Substitutions in a nanobody against acyl carrier protein

The target was acyl carrier protein: MASQLDFKELQELSAEILGIDPEQVQMDKSFQRDLAADSLDLVELIAAIEDKYDVELPDEELEKMKTIADLWKFLEQKTAERLEA

The starting nanobody, numbered sequentially rather than by an antibody scheme, was: DVQLVESGGGLVQAGGSLRVSCAASGRTSSVKTTGWFRQAPGKEREFVAAITGGLGVTYYADSVKGRFTISRDSAKNTVYLQMNSLKPEDTAVYYCAAARSRLAVMRGPVSSYDYWGQGTQVTVSS

A model of the two together, with the target as the first chain:
Amino acid sequence: MASQLDFKELQELSAEILGIDPEQVQMDKSFQRDLAADSLDLVELIAAIEDKYDVELPDEELEKMKTIADLWKFLEQKTAERLEA
Amino acid sequence: DVQLVESGGGLVQAGGSLRVSCAASGRTSSVKTTGWFRQAPGKEREFVAAITGGLGVTYYADSVKGRFTISRDSAKNTVYLQMNSLKPEDTAVYYCAAARSRLAVMRGPVSSYDYWGQGTQVTVSS
């Protein structure tokens, strides 16, 4: 209800950093395999995500994140924790 | 506070190899990027290589690509710089540096790094 998390905003941010069309950014897409992100693009994207959503992605979680859905789940969890606090 | 201690410097013949280490202690979870810089007498401190945690992304100065390899042992909070095919031009004090920003890996300037070690001398003779 009081959610500030909007997938369209994530799509637009990701697309801007990766240099692609926002509609290509879908839940089942892999950063490297489907969206062709190189290593530096991923560094920029992660930094931008941390800034925009005021979160810190732990190294352990980053090692496991392969898809947009993985990132979205993390953001949903962090946003929910913040609103309940 | 993060403390960085370099080790492994020394004298080596041109064409030889040397590995320098950077051991981090303190609040190491705040370190997102570790880099190596070097400074020869009369020159400015210059970027050599950097590595991020988590993603394992590396970046190298053009002058060392193919000869130097940066790596990280997260269990030991230690970053290594393996230097192969050393040249007299590589002679410098090598500094380890740590940054709280992941973006520092992208050839960030000296000001992007929050913590610095004391340096270790590497001397390459012909």

All structures and binding outcomes described here were computed, not measured.

The first round changed lysine 32, in CDR1, to arginine. The sequence containing it was predicted to bind more tightly than the starting design. The lysine had rested against the target's Glu56 and formed a salt bridge with it, whereas the arginine paired with Glu50. Nearby, the binder's Arg102 traded contact with the target's Ile46 for Leu62. Arginine's longer reach and broader charged group probably suited this acidic patch. This variant became the template, the design on which further substitutions were made.

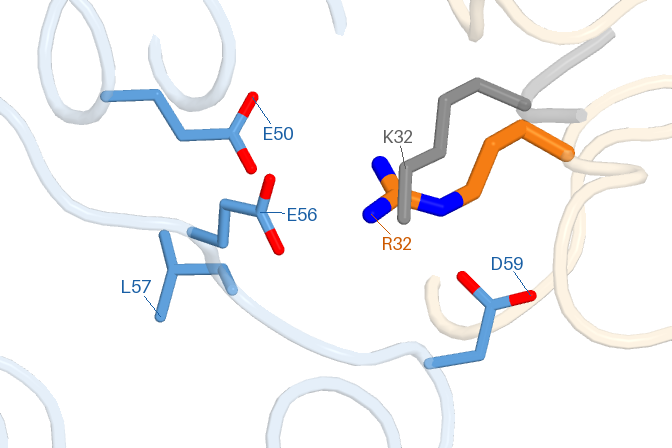
Lysine 32 to arginine, with the old side chain in gray, the new one in orange, and target residues Glu50, Glu56, Leu57 and Asp59 in blue. Here and below, any dashes link polar atoms that lie close in one sampled model; the text counts only contacts that most of the models share.

Round two changed arginine 102, in CDR3, to serine. By the model's reckoning, this was a far weaker binder than the template. The arginine had formed salt bridges with the target's Glu50 and Asp59, hydrogen-bonded to the backbone of Leu57 and leaned on Leu62. With serine, the complex could not be modelled reliably. A short, neutral side chain presumably could not tie those groups together, and the template kept Arg102.

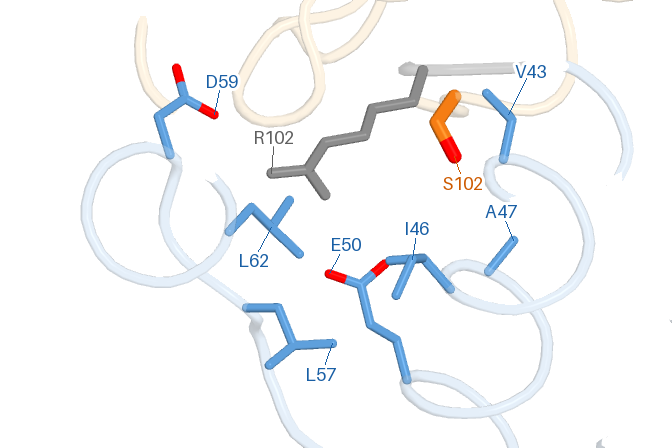
Arginine 102 to serine, with target residues including Glu50, Leu57, Asp59 and Leu62.

Round three combined leucine 55 to isoleucine, in CDR2, with arginine 102 to glycine. Predicted affinity fell sharply, and no dependable binding arrangement emerged. The leucine had covered a hydrophobic patch formed by the target's Leu42, Val43, Ile46 and Leu62. Given the serine result, losing Arg102 could have been enough to explain the drop, so little could be learned about isoleucine. Neither substitution was kept.

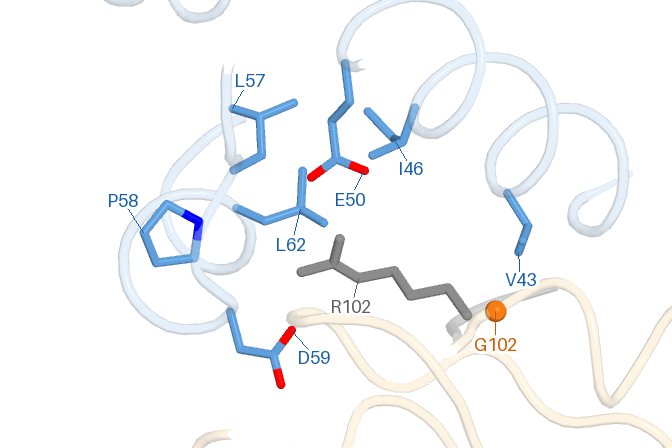
Arginine 102 to glycine, laid onto the earlier design's pose, with target residues including Glu50, Leu57 and Asp59.

Round four paired leucine 55 to tyrosine with glycine 108 to proline, in CDR3. The variant showed a predicted gain in affinity. Tyrosine gave up the target's Val43 but stayed against Leu42, Ile46 and Leu62, and added a hydrogen bond to the backbone of Met65. The backbone of the binder's Gly54 also gained a hydrogen bond to the target's Asp59. Position 108 had no lasting contact before or after. A ring that covers a greasy surface and ends in a hydroxyl was a plausible explanation, but the proline may have helped by stiffening its loop. Both entered the template.

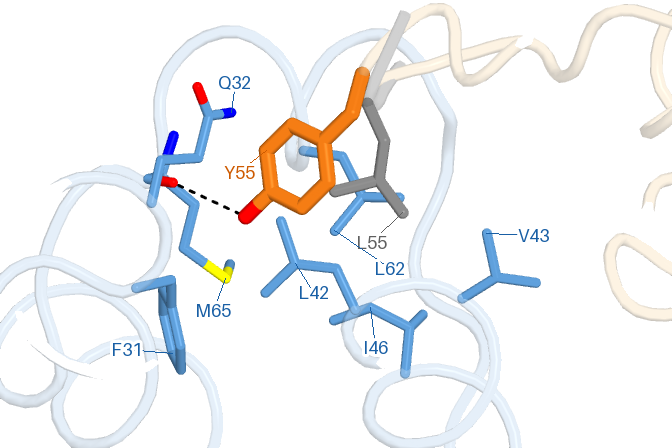
Leucine 55 to tyrosine, with target residues including Leu42, Ile46, Leu62 and Met65.

Round five changed leucine 103, in CDR3, to valine. This sequence was expected to bind much more loosely. Leucine had lain against Val43, Glu44 and Ala47 on a target helix, while valine only grazed Val43 and Ala47. Valine is also hydrophobic, but it is shorter and branches next to the backbone, so it apparently lacked the reach. Leu103 stayed.

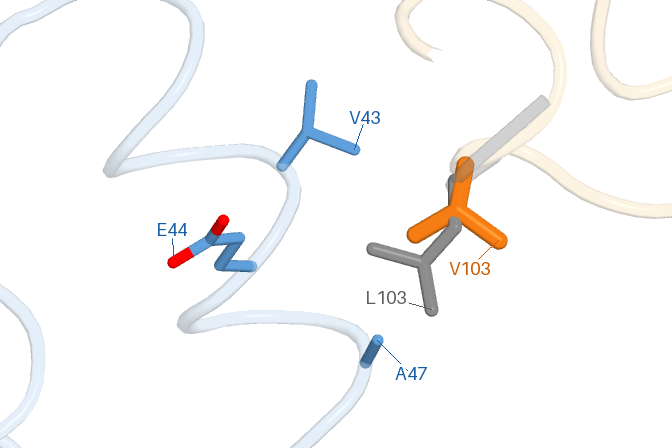
Leucine 103 to valine, with the target's Val43, Glu44 and Ala47.

Round six changed methionine 106, also in CDR3, to leucine. The model judged it a weaker binder than the template. Methionine had touched the target's Leu40, Val43 and Glu44, and leucine retained Leu40 and Glu44 but missed Val43. The flexible, unbranched methionine probably followed the helix surface better, and it was retained.

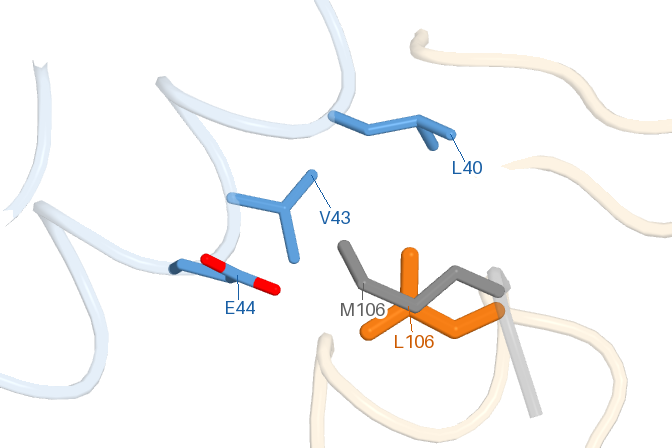
Methionine 106 to leucine, with the target's Leu40, Val43 and Glu44.

Round seven changed glycine 53, in CDR2, to asparagine. Computed affinity went down steeply, and the model found no convincing placement for the binder. The glycine had only brushed the target's Asp59, so lost contacts did not explain this. There may have been no room for a side chain, or the loop may have needed backbone angles that glycine adopts most easily. The template was unchanged.

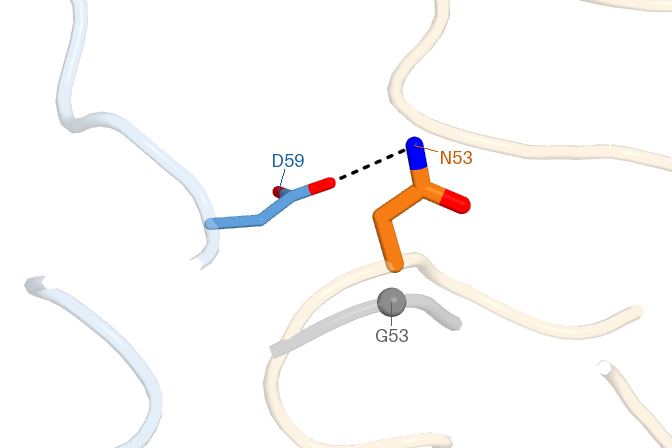
Glycine 53 to asparagine, with the target's Asp59.

Round eight combined glycine 53 to glutamate with glycine 54 to serine. The result was a large predicted loss, again without a trustworthy complex. In the template, Gly53 sat at the edge of the target's Asp59 and the Gly54 backbone hydrogen-bonded to it. Glutamate could have been repelled by that aspartate, and either side chain could have distorted the loop. The effects could not be separated, and both glycines stayed.

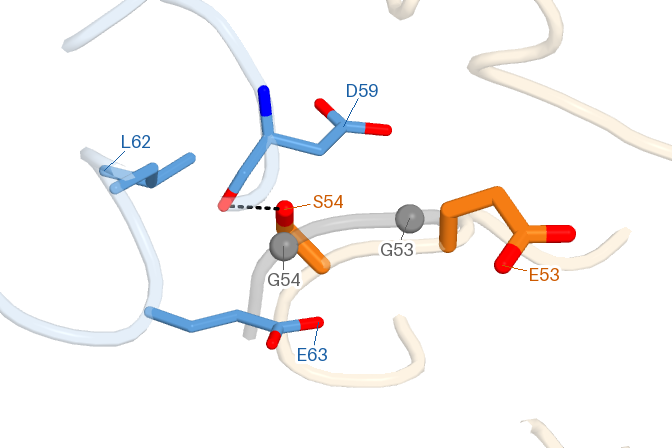
Glycine 53 to glutamate and glycine 54 to serine, with the target's Asp59, Leu62 and Glu63.

Round nine paired threonine 52 to glutamate, in CDR2, with leucine 103 to aspartate. The sequence containing both was predicted to bind far more loosely. Threonine had only skimmed the target's Val43. Glutamate made fuller contact there but brought its negative charge close to Asp59. Aspartate at 103 held on to Ala47 and lost Val43 and Glu44. Elsewhere, despite some new packing, the binder's Tyr55 lost its hydrogen bond, Tyr59 left the target's Leu40, and Val105 left Val43. Adding acids against an acidic surface and shortening residue 103 were both likely liabilities, and the pair was discarded.

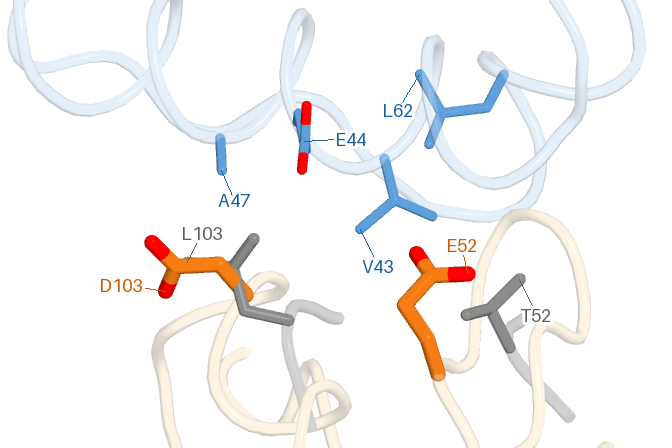
Threonine 52 to glutamate and leucine 103 to aspartate, with the target's Val43, Glu44, Ala47 and Leu62.

Round ten combined tyrosine 55 to valine with threonine 58 to methionine, both in CDR2. As modelled, the variant was a weaker binder than the template. Of the tyrosine's partners on the target, valine reached only Ile46, and the hydrogen bonds to Met65 and from the binder's Gly54 to Asp59 disappeared. Threonine 58 had been in marginal contact with the target's Leu40, and methionine found no consistent partner. The smaller residue at 55 was the likelier cause, though it was not tested alone. Neither was carried forward.

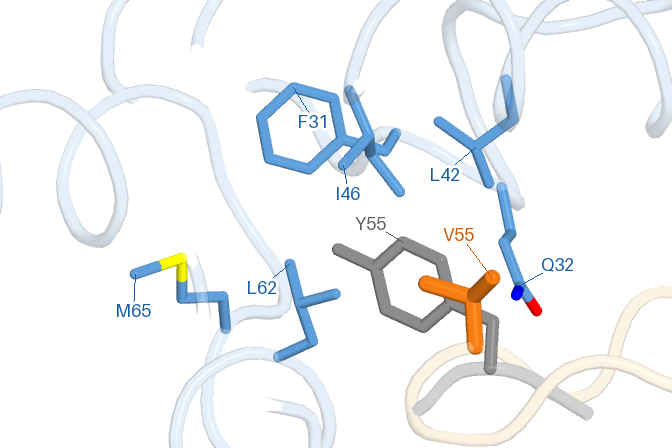
Tyrosine 55 to valine, with target residues including Leu42, Ile46, Leu62 and Met65.

Round eleven changed proline 109, in CDR3, to glycine. Predicted affinity went up. Neither residue made sustained contact with the target, so the contacts offered no explanation. With proline now at 108, a flexible neighbor may have let the loop settle more comfortably, but that was only a guess. Gly109 joined the template.

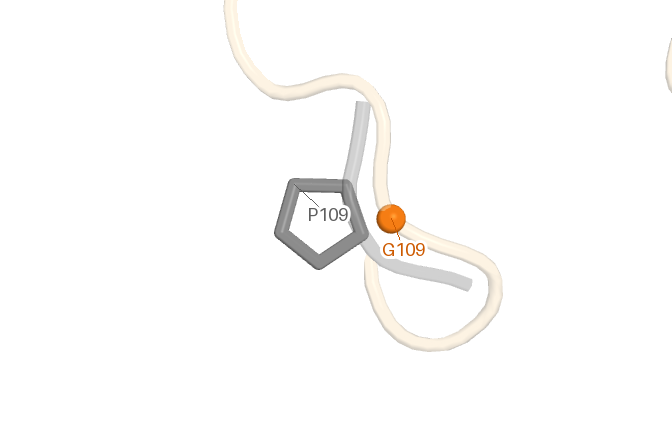
Proline 109 to glycine, with no target residue close enough to be drawn.

Round twelve paired tyrosine 55 to leucine with alanine 99 to serine, in CDR3. This gave a large loss in computed affinity. In the updated template, the tyrosine also touched the target's Gln32. Leucine kept Leu42 and Leu62 and picked up Val43, but lost Gln32, Ile46 and the hydrogen bond to Met65. The binder's Gly54 lost its hydrogen bond too, and its Val57 and Tyr59 came away from the target's Leu40. Position 99 had no regular contact either way. The changes suggested that tyrosine helped seat all of CDR2, although an indirect effect of the serine remained possible. Both were dropped.

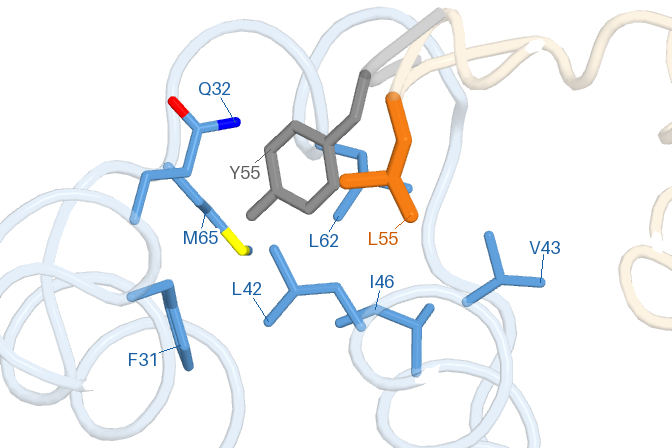
Tyrosine 55 to leucine, with target residues including Gln32, Leu42, Ile46, Leu62 and Met65.

Round thirteen combined arginine 32 to glutamate with glycine 53 to alanine. This sequence was predicted to bind much more loosely, and its position on the target was uncertain. The binder's Arg32 had by now been bridging both Glu50 and Glu56 of the target, so reversing its charge would be expected to turn attraction into repulsion. Alanine also added a side chain beside the target's Asp59, where asparagine had fared badly. Either could have been responsible, and neither was kept.

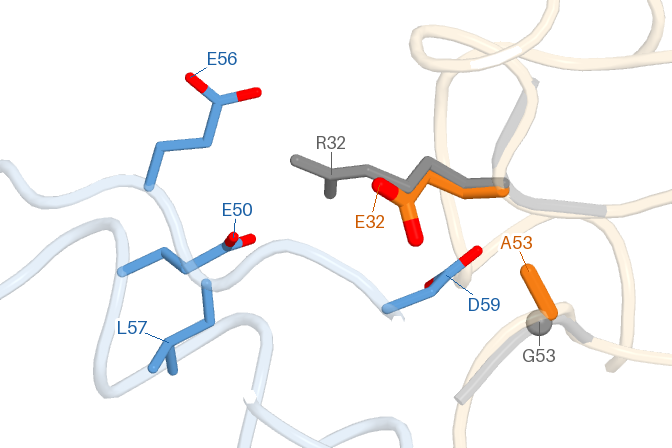
Arginine 32 to glutamate and glycine 53 to alanine, laid onto the earlier design's pose, with the target's Glu50, Glu56, Leu57 and Asp59.

Round fourteen changed glycine 54 to asparagine. By the model's estimate, this was a far weaker binder, with no well-defined complex. The glycine's hydrogen bond to the target's Asp59 came from its backbone, which asparagine could in principle also supply. That pointed to crowding or loop geometry as the problem. Gly54 remained.

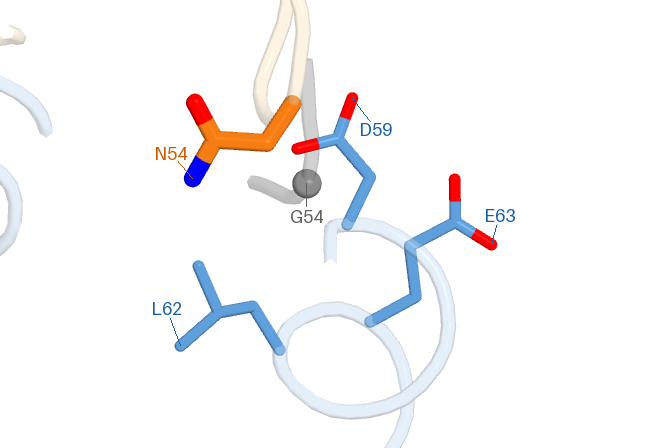
Glycine 54 to asparagine, with the target's Asp59, Leu62 and Glu63.

Round fifteen restored two starting residues, with arginine 32 to lysine and tyrosine 55 to leucine. Predicted affinity dropped heavily. Lysine formed neither of the arginine's salt bridges and only grazed the target's Pro58 and Asp59. Leucine again lost Gln32, Ile46 and the bond to Met65. The binder's Gly54 also let go of Asp59, and Arg102 of Leu62. This fitted the earlier preference for arginine and tyrosine without showing which mattered more. The template stood.

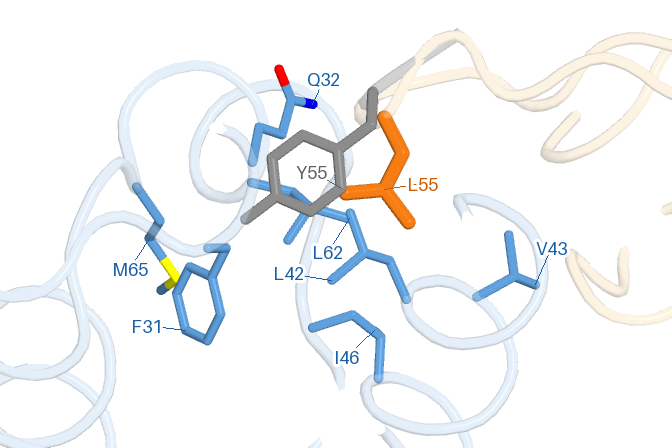
Tyrosine 55 to leucine, with target residues including Leu42, Val43, Ile46, Leu62 and Met65.

Round sixteen changed arginine 32 to asparagine. The variant showed a large predicted loss. The salt bridges to the target's Glu50 and Glu56 vanished, leaving only a faint contact with Asp59. The binder's framework residue Arg72 gained a salt bridge to Asp59, but that evidently did not compensate. Polarity without length or positive charge seemed insufficient, and Arg32 was kept.

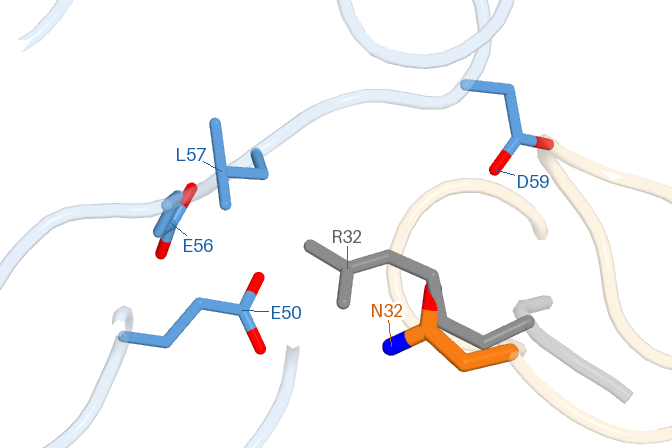
Arginine 32 to asparagine, with the target's Glu50, Glu56, Leu57 and Asp59.

Round seventeen changed arginine 32 to isoleucine. This sequence was expected to bind far more loosely, and the model could not place it with any assurance. A hydrocarbon side chain cannot form salt bridges, so the target's Glu50 and Glu56 presumably lost their partner. The substitution was not adopted.

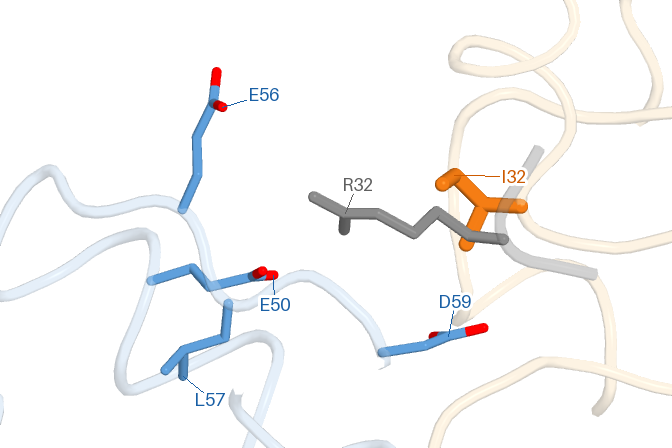
Arginine 32 to isoleucine, with the target's Glu50, Glu56, Leu57 and Asp59.

The best design overall was the template from round eleven, carrying lysine 32 to arginine, leucine 55 to tyrosine, glycine 108 to proline and proline 109 to glycine. It was predicted to bind far more tightly than the starting nanobody, and its interface was modelled with confidence.

Its sequence was: DVQLVESGGGLVQAGGSLRVSCAASGRTSSVRTTGWFRQAPGKEREFVAAITGGYGVTYYADSVKGRFTISRDSAKNTVYLQMNSLKPEDTAVYYCAAARSRLAVMRPGVSSYDYWGQGTQVTVSS

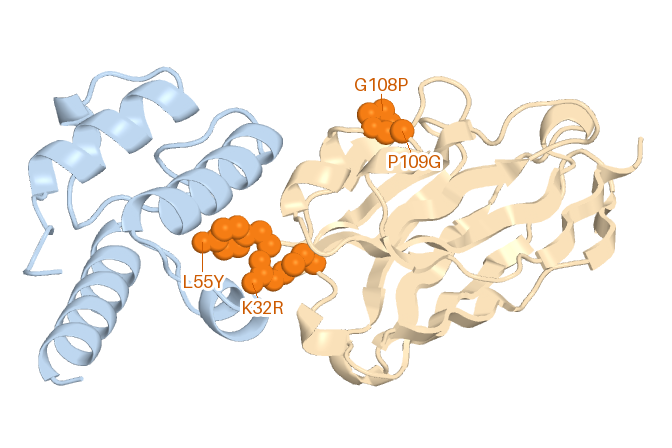
The whole final complex, with the target in pale blue, the binder in pale orange, and side chains that differ from the start as orange spheres.

Against this target, the predictions favored long, positively charged side chains facing the acidic residues. That meant arginine at binder position 32 for the target's Glu50 and Glu56, where even lysine did less well, and arginine at 102 for Glu50, Asp59 and the Leu57 backbone. The binder's Arg72 also paired with the target's Glu63 in the final model, though it was never varied.

On the hydrophobic surface, the predictions favored side chains with enough reach. The binder's Tyr55 covered the target's Leu42, Ile46 and Leu62 while hydrogen-bonding to the Met65 backbone, though it was only ever changed alongside other residues. The binder's Leu103 and Met106 lay along the helix from Leu40 to Ala47, supported by the untested Val57, Tyr59 and Val105. Glycine was preferred at binder positions 53 and 54, beside the target's Asp59, and at 109, away from the interface. The changes to avoid, as far as the predictions went, were replacing either CDR arginine at 32 or 102, shortening the side chains on the hydrophobic surface, putting side chains on Gly53 or Gly54, and probably adding negative charge near the target's own.